# Side-chain changes in a minibinder against a FecR family protein

The target is a FecR family protein from Chromobacteriaceae.

Target sequence: MKRKEYGGVRAGWLCWLCLLLVPAAMAEEAGIGTVKTVSGNVQIKRGTQAVPAVPGQTLQVADQVQTGAASAVGIMLRDKTMLSAGAMSLLQLDKFNFDNKTQQGALQATLKKGRLGVISGAIAKHSPESVQFRTSTMTLGVRGTEFIIEAQDRGDTP

Starting minibinder sequence: GYEIDIEIGGRSYTLVLEGVTPEEMRKKMRAFLRKILKDLGVSEKDIERYERELDEVFREREDASEDRAFVYGLNFMVKALQAAQ

Nothing here is measured in a laboratory: the structures and the effect of every change are computed predictions.

## The binder's first strand and its surroundings

The first mutant, Asp5Glu + Asp67Lys, scores about the same as the starting design. The binder's Asp5 forms a backbone hydrogen bond with the target's Gly141 and rests against it; the longer glutamate keeps the bond but not the packing. On the binder's third helix, residue 67 only grazes the target's Thr145, whichever charge it carries. New contacts between the binder's Gln82 and the target's Gln152 bring no net gain, so the starting sequence remains the working design.

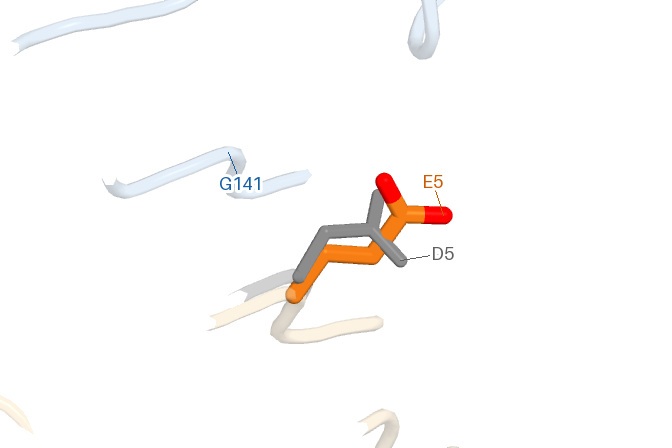
Asp5Glu with the target's Gly141, showing the old side chain in gray, the new one in orange and the target in blue. The close-ups each come from a single predicted structure, whose polar contacts are dashed; the text counts only contacts that most of the models share.

Asp5Ser leaves predicted affinity essentially unchanged. The small, neutral serine keeps both the backbone bond and the packing with the target's Gly141, which suggests that the aspartate's charge contributes little. The change is not kept.

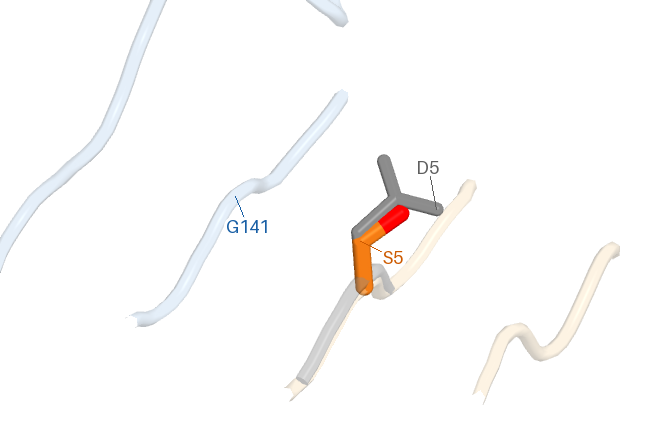
Asp5Ser, shown with the target's Gly141.

Glu7Arg + Arg68Ser is predicted to bind worse. The binder's residue 7 keeps its backbone bond to the target's Thr139, and residue 68 has no lasting contact with the target before or after. The contacts do not explain the loss, and the two changes cannot be judged separately.

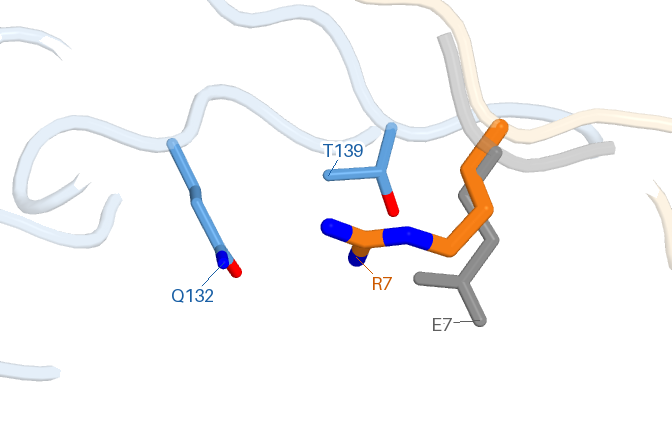
Glu7Arg, with Gln132 and Thr139 of the target.

With Asp5Phe, the design is predicted to bind about as well as before, so Asp5 stays. Even a large aromatic residue preserves the hydrogen bond and packing with the target's Gly141. Strands pair through main-chain atoms, which probably explains why such different side chains serve equally well here.

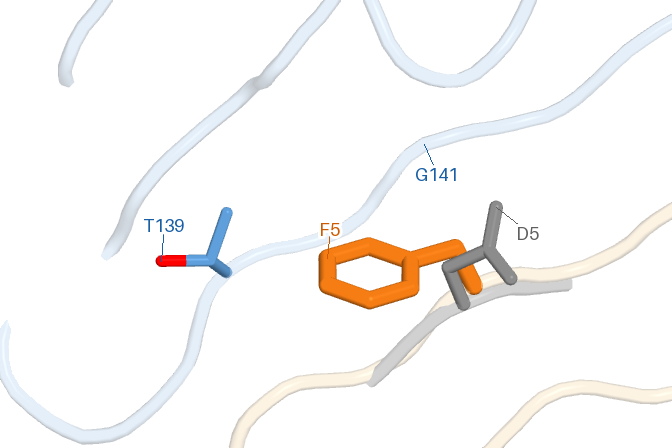
Asp5Phe, with the target's Thr139 and Gly141.

Ile4Asn is predicted to destabilize the complex severely. The binder's Ile4 makes only light contact with the target's Leu140 and Gly141, yet the mutant cannot be placed reliably on the target. Side chains alternate between the two faces of a strand, so Ile4 may point into a hydrophobic environment that its tolerant neighbor avoids. A polar amide there could unsettle the strand itself.

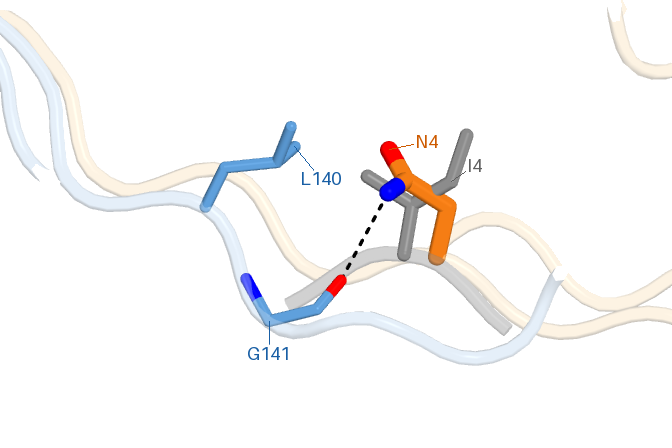
Ile4Asn, with the target's Leu140 and Gly141.

Predicted affinity decreases with Glu3Trp + Glu18Gln. In the working design, both glutamates form salt bridges with the target's Arg143. Tryptophan keeps the backbone bond to that arginine and lies against both it and the target's Pro128, but neither salt bridge survives, and the binder's Gln18 makes no regular contact. The added packing seems not to repay the lost charge pairing, though each change's share is unknown.

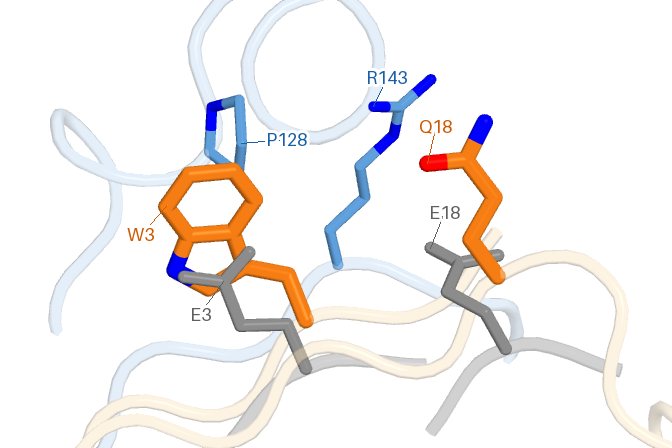
Glu3Trp + Glu18Gln, with Pro128 and Arg143 of the target.

Asp5Pro + Ile6Val scores far below the working design. Beforehand, the binder's Asp5 bonds to the target's Gly141 and its Ile6 sits against the target's Leu140; afterward, no dependable binding arrangement emerges. Proline lacks the backbone amide hydrogen used in strand pairing, a plausible reason for it to differ from glutamate, serine and phenylalanine. Shortening residue 6 may also contribute.

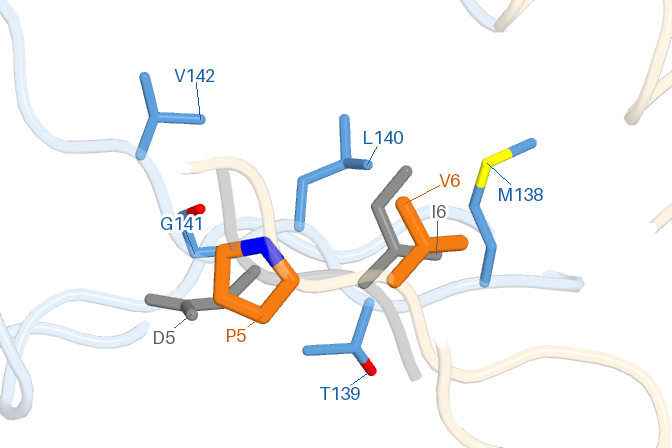
Asp5Pro + Ile6Val, with the target's strand from Met138 to Val142.

Tyr2Asn is predicted to bind more tightly and becomes the working design. Both tyrosine and asparagine merely brush the target's Arg143 and Gly144. Elsewhere, the binder's Gln82 gains a hydrogen bond to the target's Thr137, while its Glu3 stops packing against the target's Arg143. Nothing in the contacts at position 2 accounts for the improvement.

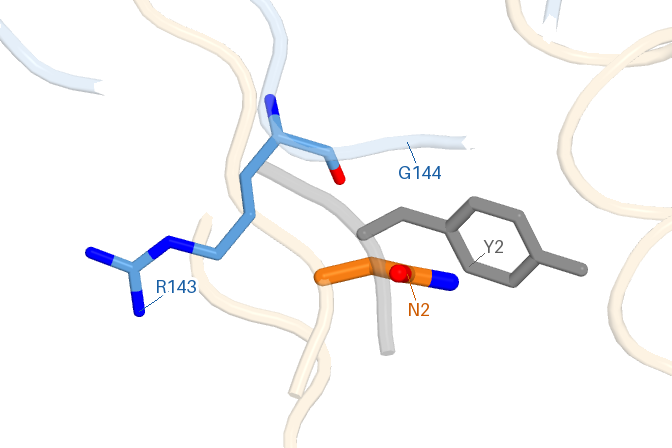
Tyr2Asn, with the target's Arg143 and Gly144.

## The third helix alongside the strand

Predicted affinity increases with Asp5Phe + Asn75Leu, and both changes are carried forward. The binder's Phe5 keeps the contacts that aspartate makes with the target's Gly141. On the helix, Asn75 touches the target's Ile148 and hydrogen-bonds to its backbone; leucine gives up that bond but lies against both Ile148 and Ile149. The binder's Val78 also gains contact with the target's Met138, and its Lys79 meets the target's Glu150, though close to the like charge of the target's Arg115.

Because Asp5Phe alone makes no difference in the starting design, Leu75 is the likelier source of the gain. A nonpolar side chain against two isoleucines may be worth more than the hydrogen bond it replaces.

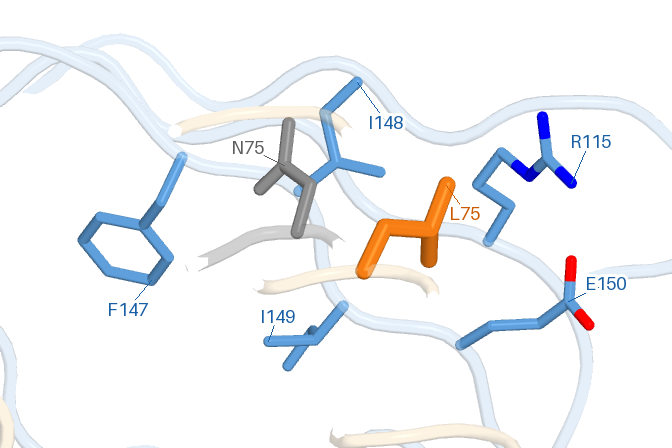
Asn75Leu, with the target's Arg115 and Phe147 through Glu150.

Ile8Glu is predicted to bind much more weakly. Glutamate still lies against the target's Met138, as isoleucine does, but the binder's Ile6 loses its own contact with that methionine. A carboxylate is costly to pull away from water, and placing one against a nonpolar side chain probably disturbs this small hydrophobic cluster.

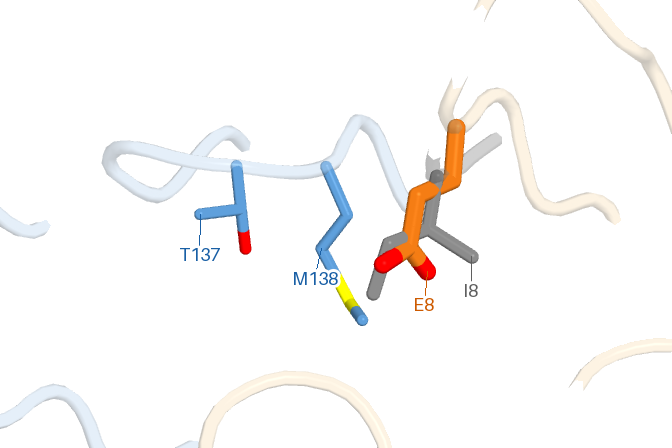
Ile8Glu, with Thr137 and Met138 of the target.

Val71Thr + Leu74Asn brings a large decrease in predicted affinity. The binder's Val71 rests on the target's Glu146 and Ile148; threonine keeps the Ile148 contact and hydrogen-bonds to the Glu146 backbone. Leu74 presses against the target's Val142, whereas asparagine only skims it and the nearby hydrophobic residues. The binder's Ile6, Arg68 and Gln82 also lose contacts. Both changes make the helix face more polar, and the new bond apparently cannot make up for the lost packing.

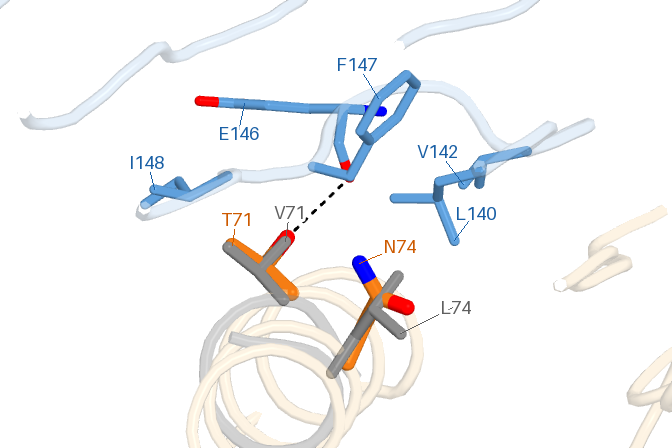
Val71Thr + Leu74Asn, with the target's Leu140, Val142, Glu146, Phe147 and Ile148.

Ile6Thr + Leu75Val is predicted to bind far worse. The binder's residue 6 exchanges packing against the target's Met138 and Leu140 for a hydrogen bond to the Thr139 backbone. The shorter Val75 still reaches the target's Ile148 but no longer Ile149, and among other losses the binder's Val71 parts from Ile148. Hydrophobic contact thins on both strand and helix, so either change, or both, could be responsible.

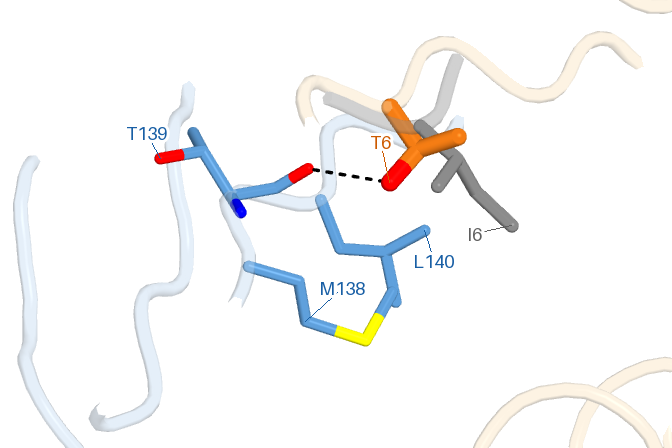
Ile6Thr, with the target's Met138, Thr139 and Leu140.

## The helix ends and the patch around the target's Met138

Arg68Glu + Gln85Asp is predicted to destabilize the complex greatly. In the current working design, the binder's Arg68 forms a salt bridge with the target's Glu146, while glutamate there has no stable partner. Residue 85 touches the target's Thr137 in either form. Added negative charge may be unfavorable, particularly near Glu146, but this pair does not show that the salt bridge itself is needed.

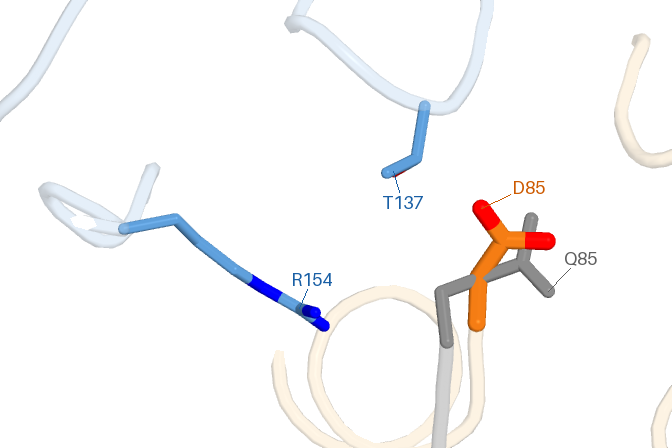
Gln85Asp, with Thr137 and Arg154 of the target.

Phe5Asn + Val78Leu scores far below the working design. The binder's Phe5 pairs with the target's Gly141 and its Val78 fits against the target's Met138, but the mutant's placement is too uncertain for contacts to be read. Since position 5 accepts several unlike side chains, crowding by the larger Leu78 is a reasonable guess. Neither change is tested alone, however, and asparagine is a poor strand former.

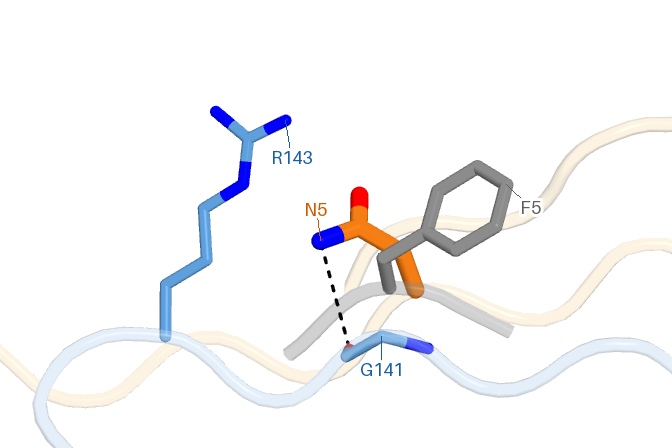
Phe5Asn, with the target's Gly141 and Arg143.

Tyr72Val has no clear effect on predicted binding and is not adopted. Neither side chain holds a consistent contact with the target. The binder's Leu74 gains packing against the target's Leu140, while its Gln82 lets go of the target's Thr135. The salt bridge from Arg68 to the target's Glu146 also disappears, a sign that this bridge may be dispensable.

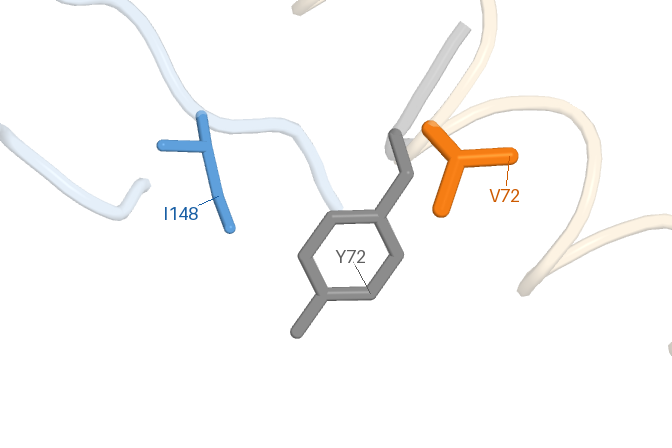
Tyr72Val, shown with the target's Ile148.

Ile8Thr + Leu81Ile is predicted to bind better, and both changes enter the working design. The binder's Thr8 stays against the target's Met138 and adds a hydrogen bond to the backbone of Thr137. Residue 81 eases away from that methionine, and Arg68 again loses its salt bridge. Threonine is branched like isoleucine and, unlike the glutamate tried here, uncharged, so it may gain a polar bond without spoiling the packing. No mutant separates its effect from that of Ile81.

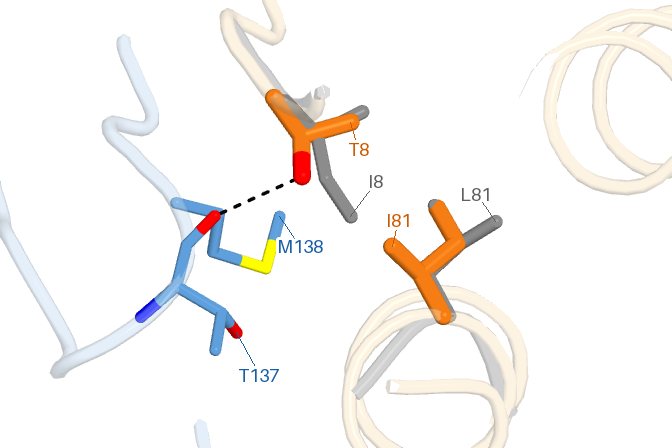
Ile8Thr + Leu81Ile, with the target's Thr137 and Met138.

## Along the target's strand from Glu146 to Glu150

With Ile4Gln + Val71Ile, predicted affinity decreases sharply. The binder's Ile71 keeps valine's contacts with the target's Glu146 and Ile148 and adds Phe147. Gln4 replaces a glancing contact with a hydrogen bond to the target's Gly141 backbone and packing against Arg143. Meanwhile, the binder's Glu3 loses its backbone bond, packing and salt bridge with that arginine.

Together with Ile4Asn, this suggests that a polar residue at position 4 disrupts strand pairing, although a cost from Ile71 cannot be excluded. New contacts at a changed residue need to be weighed against what its neighbors lose.

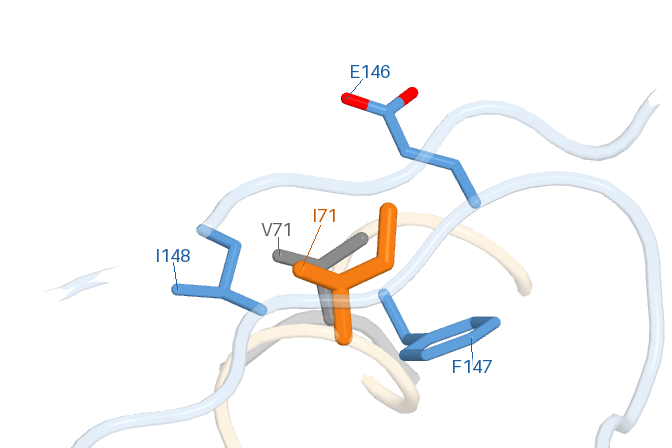
Val71Ile, with the target's Glu146, Phe147 and Ile148.

Leu75Tyr scores about level with the working design, which keeps its leucine. Tyrosine retains the packing against the target's Ile148 and Ile149, extends it to Glu150, and hydrogen-bonds to Arg115 and Glu150. The binder's Arg68 regains its salt bridge, while its Lys79 loses one with the target's Glu150 and moves away from the target's Arg115. These exchanges may roughly cancel, with the shared hydrophobic packing mattering most.

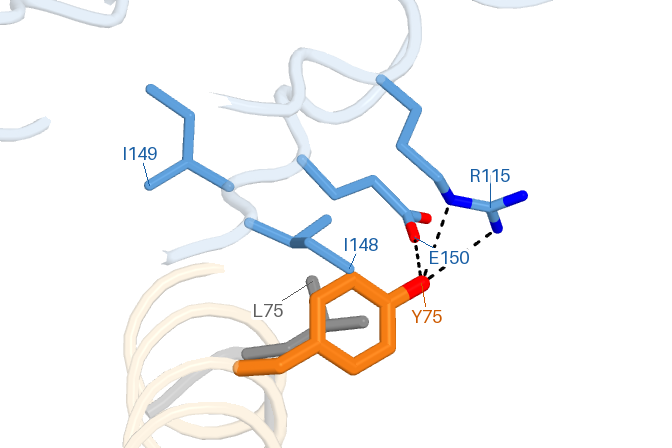
Leu75Tyr, with the target's Arg115, Ile148, Ile149 and Glu150.

## The whole interface

The best design overall carries Tyr2Asn + Asp5Phe + Ile8Thr + Asn75Leu + Leu81Ile. It is predicted to bind far better than the starting design, and its interface is modelled with confidence.

Final sequence: GNEIFIETGGRSYTLVLEGVTPEEMRKKMRAFLRKILKDLGVSEKDIERYERELDEVFREREDASEDRAFVYGLLFMVKAIQAAQ

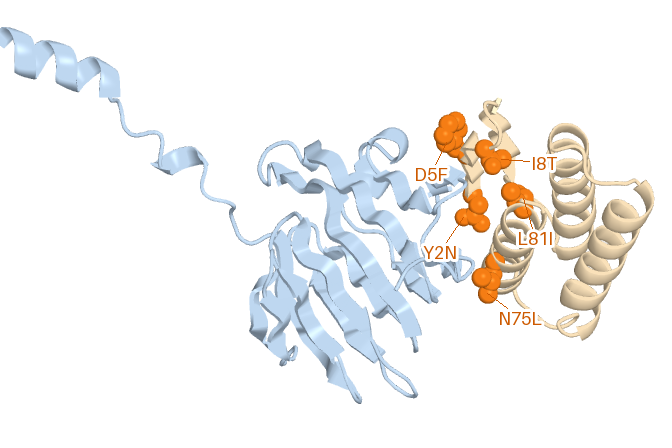
The final complex, with the target in pale blue, the binder in pale orange and the side chains that differ from the start as orange spheres.

The predictions favor a binder strand whose residues 3, 5 and 7 pair with the backbone of the target's Arg143, Gly141 and Thr139. Position 5 accepts acidic, small or aromatic side chains, whereas positions 4 and 6 do best as isoleucine among the residues tried. Acidic partners for the target's Arg143, supplied at the start by Glu3 and Glu18, appear worth keeping. Position 8 suits an uncharged, branched residue against the target's Met138, with threonine also offering a hydrogen bond. Asparagine is preferred to tyrosine at position 2, for reasons that remain unclear.

On the binder's helix, the predictions favor a nonpolar face of Phe70, Val71, Leu74, Leu75 and Val78, covering the target's Met138, Leu140, Val142 and Phe147 through Ile149. Position 75 does best with a side chain that reaches both target isoleucines, as leucine and tyrosine do. The binder's polar Lys79, Gln82 and Gln85 complete the contact around the target's Glu150, Thr135 and Thr137.

The predictions argue most directly against a polar amide at binder position 4 and a negative charge at position 8. Paired changes also warn, less certainly, against proline in the strand, polar residues at 6, 71 and 74, a shorter side chain at 75, extra bulk at 78 and acids at 68 and 85. Across these mutants, a new hydrogen bond accompanies a predicted gain only where the strand pairing and the main hydrophobic packing survive.